# Editing a nanobody against a bacterial asparagine synthetase B family protein

The target was a bacterial protein of the asparagine synthetase B family, possibly a single domain of it: MIIIPYFPTTLMCGIVGLASTTPQTDRAWLSIARDTLTHRGPDDAGEWWSDNGHVGLAHRRLSILDLSPLGHQPMHLPQQGLSIVFNGEIYNFADLRHELESLGYSFRSHSDTEVLLSAYAQWGDDCLNRVNGMFAFALYDAPNQRVFLARDRVGEKPLFYRFSGGTLQFASELKSLLANPANPRQINPHALDCYLSMGFVPGSLC

The starting binder was a nanobody of 114 residues: QVQLQESGGGLVQAGGSLRLSCAASGSISDFDVVGWYRQAPGKQREFVAISVGIKTYYAGSVKGRFTISRDNAKNTVYLQMNSLEPEDTAVYYCNVIKGDTEYWGQGTQVTVSA

Modelled complex:
Amino acid sequence: MIIIPYFPTTLMCGIVGLASTTPQTDRAWLSIARDTLTHRGPDDAGEWWSDNGHVGLAHRRLSILDLSPLGHQPMHLPQQGLSIVFNGEIYNFADLRHELESLGYSFRSHSDTEVLLSAYAQWGDDCLNRVNGMFAFALYDAPNQRVFLARDRVGEKPLFYRFSGGTLQFASELKSLLANPANPRQINPHALDCYLSMGFVPGSLC
Amino acid sequence: QVQLQESGGGLVQAGGSLRLSCAASGSISDFDVVGWYRQAPGKQREFVAISVGIKTYYAGSVKGRFTISRDNAKNTVYLQMNSLEPEDTAVYYCNVIKGDTEYWGQGTQVTVSA
């Protein structure tokens, strides 16, 4: 019999990311910010940048709790140009998966993250009206050149953000935003209450 | 609550070395993030070095010359600065982060003469 230490559910994963109107060539902040979250996921870390350099996503997870490499994040649907970092649990993912399969979607994993990606591909922003769970996530929609941030209505999974100089930064914990080599510490971060969708084209974020 | 006291600054010739120390006092220890920043006159404060767990990160202009370290038993953060150049002249600030709170020292002057 193996005795597993108790882990609070809010400490299982961590997300950070950045979206900017300018391509990012100094990418140090994303790695530093991700690593401030090592306590949430000491065993696994991922980092991804969009081809145009405007968006960076990073994730940490506890690999013992997710033994599949298909659950590694950031997670992608390449044909739809979607990328996500997710922290949480979607309680009704099995029902959503069956509905999406009936609409023609195929799944490589048993991950609720993959179900959420496909739900966004099918329903866009309206996917939040279909999801029941506790979560915080960031999704990059390359075809529409936008980043979609969301968290559950109860607020079990925190997500903080700040926006300055055409650059949006977000993180599961405030210390990730504070540990910023490129940004003077003059802009107060905000807690995300519900969701934020930002479309950006060259030269601006909406 | 934490108070930070930097020491070890001063005047040094180009090519020389200095070791900065930042002693943290108060009820909080085992910081999540420690770092060094610097500010030259008329310029914005810029990143020098950051330590997160066992990982360290350096600004490109100091990489290979500067080393950040910490001694958790002494609650002290260090910056070893080697091969100093006149461009390294600045006020150097210690920064630590615990949870949702960051703390700054008042800074120590480093002057590198040609």
């Amino acid at each position: 019999m193996i005795i597993i230490p108790y882990f609070p559910t809010t400490l299982m994963c961590g997300i950070v990311g950045l979206a900017s109107t300018t391509p990012q060539t100094d990418r140090a902040w994303l790695s530093i910010a991700r690593d401030t979250l090592t306590h949430r996921g000491p065993d696994d870390a991922g980092e991804w940048w969009s081809d145009n350099g405007h968006v960076g996503l990073a994730h940490r997870r506890l690999s013992i709790l997710d033994l599949s490499p298909l659950g590694h994040q950031p997670m992608h649907l390449p044909q739809q140009g979607l990328s996500i970092v997710f922290n949480g649990e979607i309680y009704n993912f099995a029902d959503l998966r069956h509905e999406l399969e009936s609409l023609g979607y195929s799944f490589r994993s048993h991950s609720d993250t993959e179900v959420l990606l496909s739900a966004y591909a099918q329903w866009g922003d309206d996917c939040l009206n279909r999801v029941n769970g506790m979560f915080a996530f960031a999704l990059y929609d390359a075809p529409n050149q936008r980043v979609f941030l969301a968290r559950d209505r109860v607020g079990e999974k925190p997500l903080f953000y700040r926006f300055s100089g055409g650059t949006l930064q977000f993180a599961s914990e405030l210390k990730s935003l504070l540990a910023n080599p490129a940004n003077p510490r003059q802009i107060n971060p905000h807690a995300l209450d519900c969701y934020l969708s930002m479309g950006f084209v060259p030269g601006s974020l909406c | 609550q934490v108070q930070l006291q930097e020491s070890g600054g001063g005047l040094v010739q180009a090519g020389g070395s200095l070791r900065l120390s930042c002693a943290a006092s108060g009820s909080i220890s085992d910081f999540d993030v420690v770092g060094w920043y610097r500010q030259a006159p008329g310029k914005q404060r810029e990143f020098v070095a950051i330590s997160v767990g066992i990982k360290t990160y350096y600004a490109g202009s100091v990489k290979g010359r500067f080393t950040i370290s910490r001694d958790n038993a002494k609650n002290t953060v260090y910056l070893q600065m080697n091969s100093l150049e006149p461009e390294d002249t600045a006020v150097y600030y210690c920064n630590v982060i615990k949870g949702d709170t960051e703390y700054w020292g008042q800074g120590t002057q480093v002057t590198v003469s040609a």

The site had two main parts. One target helix presented Ser31, Ile32, Asp35 and Thr36 to the nanobody's CDR2 loop. A second stretch, from Leu174 to Pro181, offered mostly nonpolar side chains and Lys175 to CDR1, CDR3 and the framework.

All structures and binding outcomes here were computed, not measured. Residues are numbered sequentially along each chain, without an antibody numbering scheme. Each design was made by editing the best nanobody so far, called the parent.

## Tyrosine 57 to leucine, glutamate 102 to aspartate

In CDR2, Tyr57 lay against the target's Ser31 and Ile32 and hydrogen-bonded to its Asp35. In CDR3, Glu102 rested on the target's Leu178.

Predicted affinity declined steeply from the parent. The design had no reliable docked position, so its contacts could not be read. Leucine has neither a ring nor a hydrogen-bonding group, and aspartate has less reach than glutamate, so either edit could have contributed.

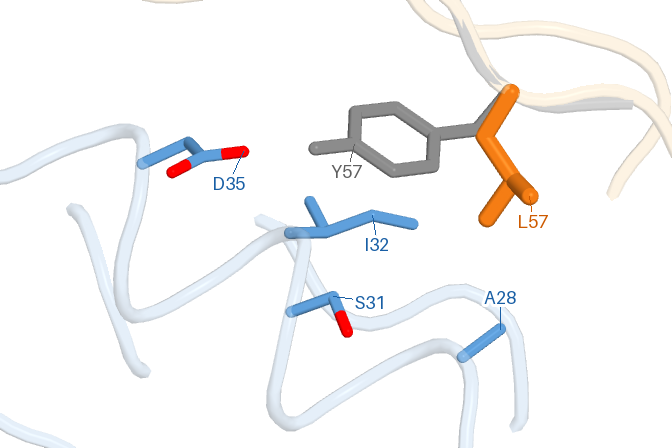
Tyrosine 57 to leucine, overlaid on the parent's pose near the target's Ser31, Ile32 and Asp35, with the old side chain gray, the new one orange and target residues blue. Here and below, any dashes link polar atoms that lie close in one sampled model; the text counts only contacts that most of the models share.

## Aspartate 32 to asparagine, valine 52 to isoleucine

Asp32 in CDR1 formed a salt bridge with the target's Lys175, while Val52 sat against the target's Asp35 and Thr36.

For this pair, predicted binding was lower, and the complex could not be placed with confidence. Asparagine removed the charge needed for the bridge, and isoleucine's extra carbon may have crowded the helix.

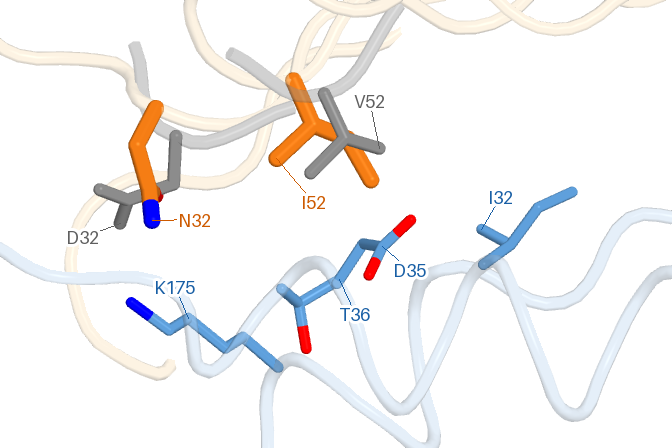
Valine 52 to isoleucine and aspartate 32 to asparagine, with the target's Ile32, Asp35, Thr36 and Lys175.

## Valine 33 to alanine, asparagine 95 to tyrosine

Val33 touched the target's Ala179. Asn95, at the base of CDR3, had no consistent contact.

Introduced into the parent, these edits produced a predicted loss of binding and left the docking uncertain. Alanine may have given up a small nonpolar contact, or the large tyrosine ring may have lacked room.

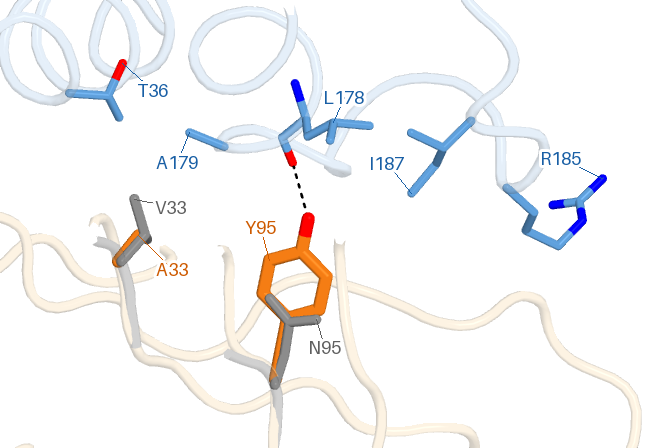
Asparagine 95 to tyrosine and valine 33 to alanine, near the target's Thr36, Leu178, Ala179 and Arg185.

## Lysine 55 to glycine, tyrosine 57 to phenylalanine

Lys55 formed a salt bridge with the target's Asp35, though it also lay near the like charge of the target's Arg34. Tyr57 hydrogen-bonded to the same aspartate.

With these edits, the target was expected to be held far more weakly, and no dependable pose emerged. Phenylalanine kept the ring but lacked the hydroxyl, and glycine removed the charge. Losing both polar links to the target's Asp35 was a plausible cause.

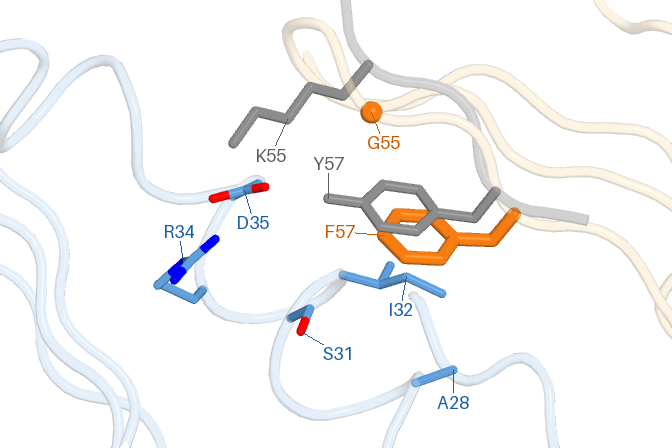
Tyrosine 57 to phenylalanine and lysine 55 to glycine, with the target's Ser31, Ile32, Arg34 and Asp35.

## Valine 33 to isoleucine, valine 52 to alanine, tyrosine 57 to valine, aspartate 100 to asparagine

Val33 met the target's Ala179, and Asp100 its Leu174. Val52 and Tyr57 together covered the target helix from Ser31 to Thr36.

Predicted affinity was severely compromised, and the binding geometry was unresolved. Shrinking both CDR2 residues probably left the helix poorly covered, although four simultaneous edits prevented a firm attribution.

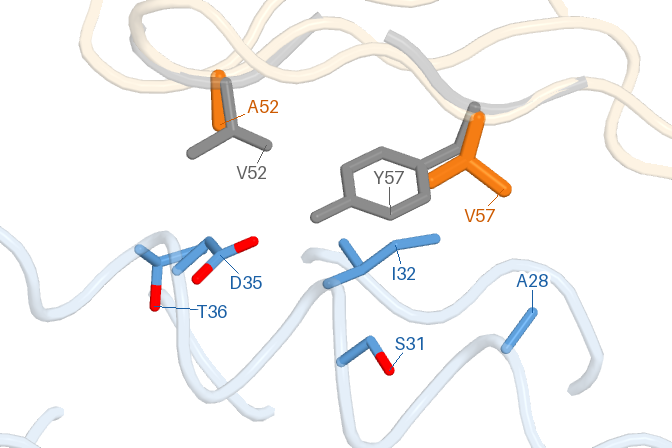
Tyrosine 57 to valine and valine 52 to alanine, overlaid on the parent's pose beside the target's Ser31, Ile32, Asp35 and Thr36.

## Phenylalanine 31 to aspartate, glutamate 102 to leucine

Phe31 in CDR1 had no lasting contact with the target. Glu102 lay on the target's Leu178.

Predicted affinity improved over the parent, and both edits were carried forward. Asp31 made a backbone hydrogen bond with the target's Lys175, while Leu102 only grazed the target's Leu178. The binder's Asp32 lost its salt bridge, and Val33 left the target's Ala179.

The new hydrogen bond may have helped, as may removing a charge from beside a nonpolar side chain. Neither edit was tested alone.

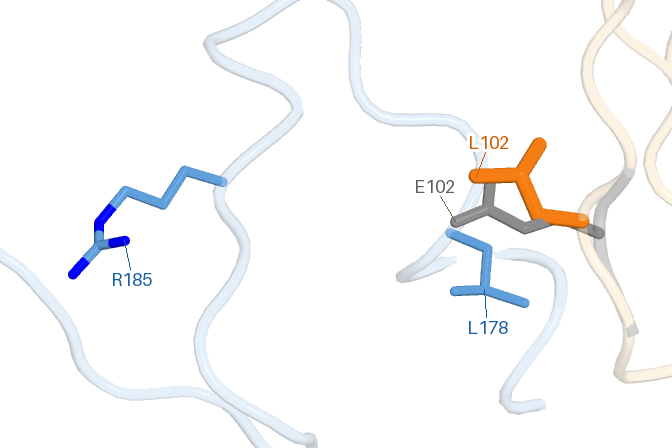
Glutamate 102 to leucine, beside the target's Leu178 and Arg185.

## Tyrosine 57 to tryptophan, leucine 102 to arginine

In the new parent, Tyr57 touched the target's Ile32 and hydrogen-bonded to its Asp35. Leu102 brushed the target's Leu178.

For this design, computed binding was much lower, with no trustworthy pose. Tryptophan can donate a hydrogen bond, but from a different position on a bulkier ring. Arginine also put a charge back near the target's Leu178, and either change might have spoiled the fit.

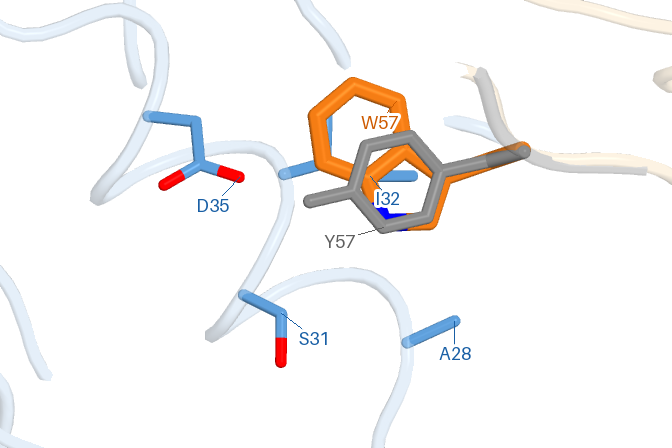
Tyrosine 57 to tryptophan, overlaid on the parent's pose near the target's Ser31, Ile32 and Asp35.

## Valine 34 to proline, isoleucine 50 to valine, valine 52 to threonine, glycine 99 to aspartate

Val34 made no regular contact, and Gly99 only skimmed the target's Lys175. Ile50 lay on the target's Ile32, and Val52 on its Asp35 and Thr36.

Together these edits produced a predicted gain in binding, and all four entered the parent. Val50 and Thr52 kept those helix contacts, while Pro34 and Asp99 had no stable partners. The binder's Ile54 settled against the target's Asp35 as Lys55 lost its salt bridge there.

Threonine is about valine's size but carries a hydroxyl, which may have suited this polar patch. The contacts alone did not explain the gain.

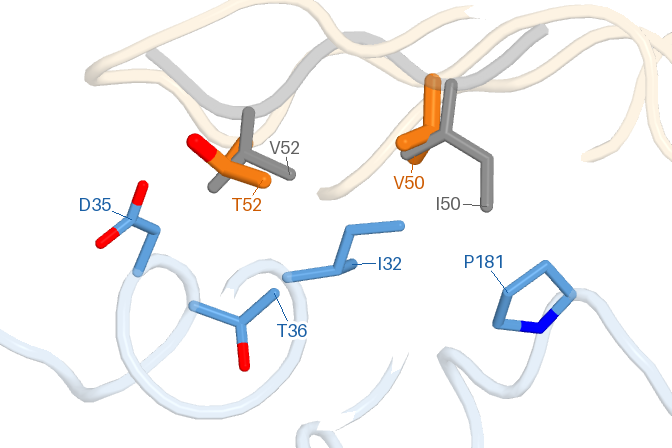
Valine 52 to threonine and isoleucine 50 to valine, with the target's Ile32, Asp35, Thr36 and Pro181.

## Aspartate 31 to glutamine, isoleucine 97 to threonine

Asp31 held the backbone hydrogen bond with the target's Lys175. Ile97 in CDR3 nestled among the target's Lys175, Leu178 and Ala179.

The edited nanobody was expected to hold the target much more weakly. Gln31 kept the hydrogen bond and reached the target's His39. Thr97 no longer touched the target's Ala179, which Val33 picked up, and Tyr57 lost its packing against the target's Asp35.

A smaller, polar residue probably filled the nonpolar patch less well, though the lost charge at position 31 could also have mattered.

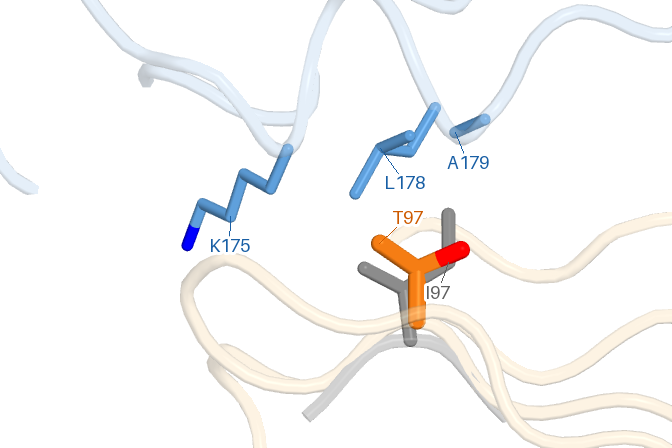
Isoleucine 97 to threonine, with the target's Lys175, Leu178 and Ala179.

## Threonine 52 to leucine, isoleucine 54 to leucine

Thr52 sat on the target's Asp35 and Thr36, and Ile54 also leaned on that aspartate.

Modelled affinity was badly compromised, and the nanobody found no convincing position. Both old side chains branch next to the backbone, whereas leucine branches farther out. That shape, and the added bulk at position 52, may have pushed CDR2 off the helix.

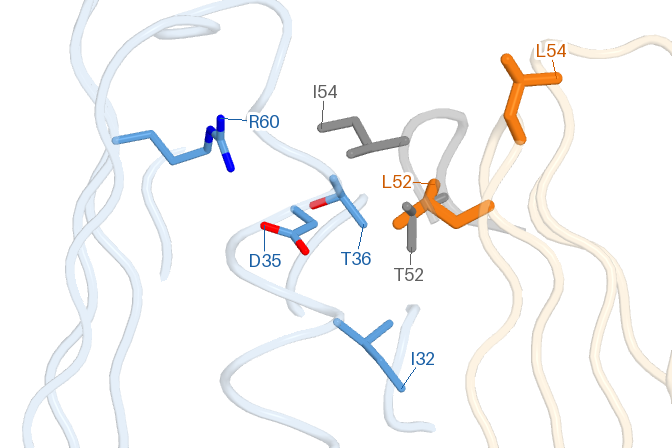
Threonine 52 to leucine and isoleucine 54 to leucine, near the target's Ile32, Asp35, Thr36 and Arg60.

## Threonine 52 to valine, leucine 102 to glycine

Thr52 contacted the target's Asp35 and Thr36, while Leu102 lightly touched its Leu178, Pro184 and Gln186.

Predicted affinity declined from the parent. Val52 kept the same partners, but Gly102 retained only a faint contact with the target's Leu178. Lys55 regained its salt bridge to the target's Asp35, while Ile54 and Tyr57 lost packing on that helix.

New contacts from Val33 to the target's Lys175 and from Tyr37 to its Pro181 did not compensate. The cost could have come from the rearranged CDR2 or from the missing leucine side chain.

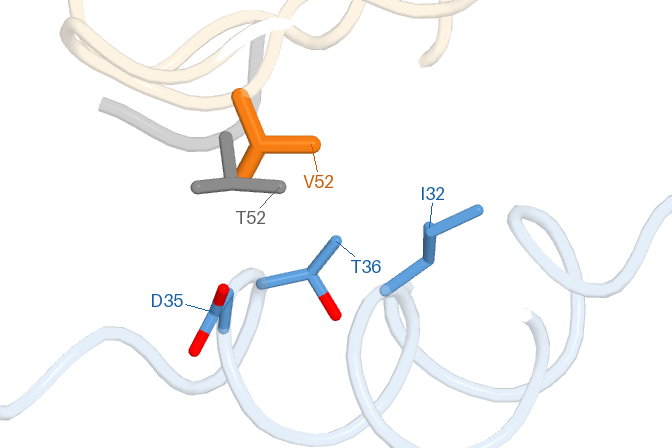
Threonine 52 to valine, with the target's Ile32, Asp35 and Thr36.

## Isoleucine 97 to glycine, aspartate 100 to tyrosine

Ile97 covered the target's Lys175, Leu178 and Ala179, and Asp100 lay against its Leu174.

For these edits, predicted binding was far lower, and no pose was well supported. Glycine probably left a gap where isoleucine had been and made the loop more flexible. Tyrosine may also have been too large beside the target helix.

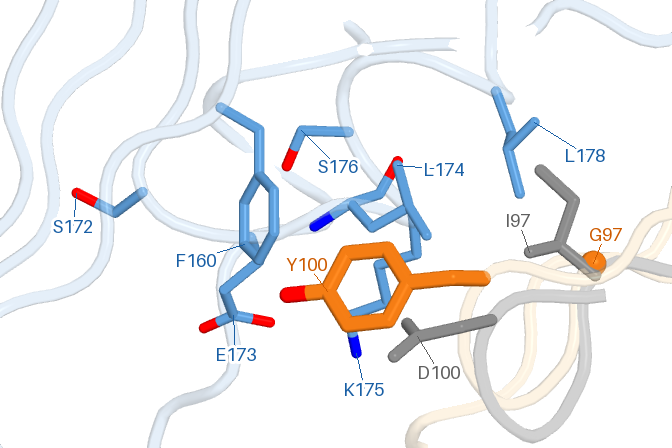
Aspartate 100 to tyrosine and isoleucine 97 to glycine, overlaid on the parent's pose near the target's Leu174, Lys175 and Leu178.

## Lysine 55 to serine, isoleucine 97 to tyrosine

By now Lys55 only brushed the target's Asp35, whereas Ile97 remained seated on its Lys175, Leu178 and Ala179.

The pair produced a large predicted loss of binding, with no credible docking. Since Lys55 made so little contact, position 97 was the likelier cause. A long, flat ring may not have fitted a space suited to a compact aliphatic side chain.

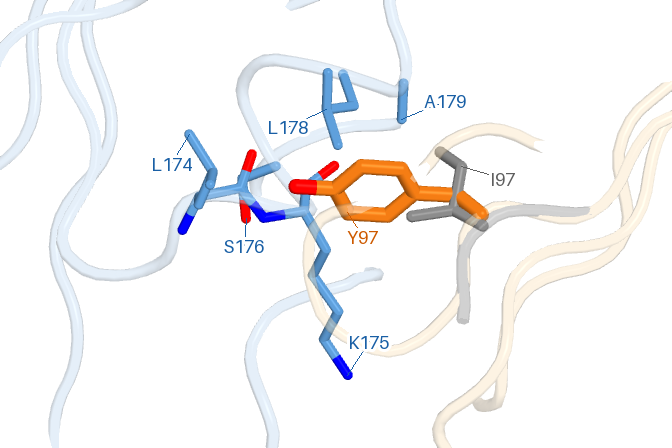
Isoleucine 97 to tyrosine, overlaid on the parent's pose near the target's Lys175, Leu178 and Ala179.

## Threonine 52 to valine, tyrosine 57 to histidine

Thr52 touched the target's Asp35 and Thr36. Tyr57 spanned its Ser31, Ile32 and Asp35, with a hydrogen bond to the last.

The model suggested that this design would hold the target more weakly. Val52 kept its partners, and His57 kept the hydrogen bond but no longer packed against the target's Asp35. Phe47 reached the target's Ile32, and Asp31 lost its bond with the target's Lys175.

As in the previous return to Val52, Lys55 regained its salt bridge and Ile54 left the target's Asp35, suggesting that position 52 influenced how the loop sat. Histidine was the only replacement for Tyr57 that came with a defined pose, perhaps because it combined a modest ring with a hydrogen-bond donor.

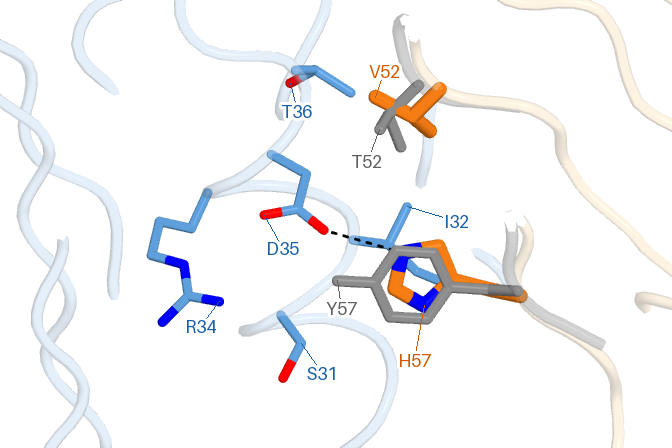
Tyrosine 57 to histidine and threonine 52 to valine, with the target's Ser31, Ile32, Asp35 and Thr36.

## Asparagine 95 to glutamine, threonine 101 to isoleucine

Asn95 had no persistent target contact, and Thr101 just reached the target's Leu178.

Predicted affinity improved, and both edits were kept. Gln95 grazed the target's Pro184, and Ile101 lightly met its Leu178 and Gln186. The unedited Asp100 gained a hydrogen bond to the backbone of the target's Lys175. Because the direct contacts were so light, the benefit may have come from a better-seated CDR3.

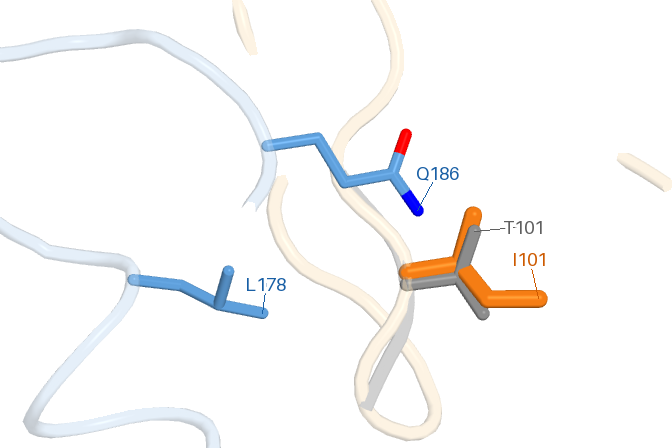
Threonine 101 to isoleucine, beside the target's Leu178 and Gln186.

## The resulting nanobody

That design was the best overall: QVQLQESGGGLVQAGGSLRLSCAASGSISDDDVPGWYRQAPGKQREFVAVSTGIKTYYAGSVKGRFTISRDNAKNTVYLQMNSLEPEDTAVYYCQVIKDDILYWGQGTQVTVSA

It carried Asp31, Pro34, Val50, Thr52, Gln95, Asp99, Ile101 and Leu102. Its predicted binding was far better than that of the starting nanobody, although the modelled interface was only moderately confident.

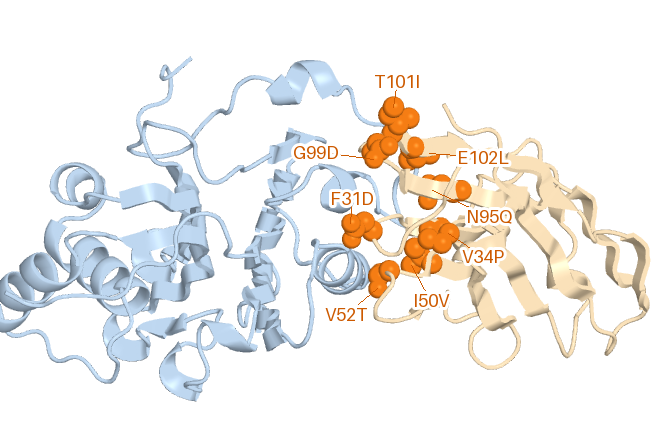
The whole final complex, with the target pale blue, the binder pale orange and side chains that differ from the start shown as orange spheres.

## What this target wants from a binder

Because edits always came in groups, these preferences were inferences. Along the target helix from Ser31 to Thr36, the predictions favored Tyr57, with a ring for packing and a hydroxyl for the target's Asp35. Beside it they favored small branched side chains, with Val50 on the target's Ile32 and Thr52 on its Asp35 and Thr36.

On the target's Lys175, Leu178 and Ala179, they favored the compact, nonpolar Ile97, with aspartates nearby. In the final model, Asp31 formed a salt bridge with the target's Arg40, and both Asp31 and Asp100 hydrogen-bonded with its Lys175. At the edge, nonpolar Ile101 and Leu102 were favored, while the framework's Phe47 covered the target's Pro181, and Tyr37 and Trp104 its Pro184.

The predictions argued against replacing Tyr57, enlarging position 52, or making position 97 smaller, polar or aromatic. They gave little reason to preserve the starting salt bridges from Asp32 and Lys55, since each disappeared in a design predicted to bind better.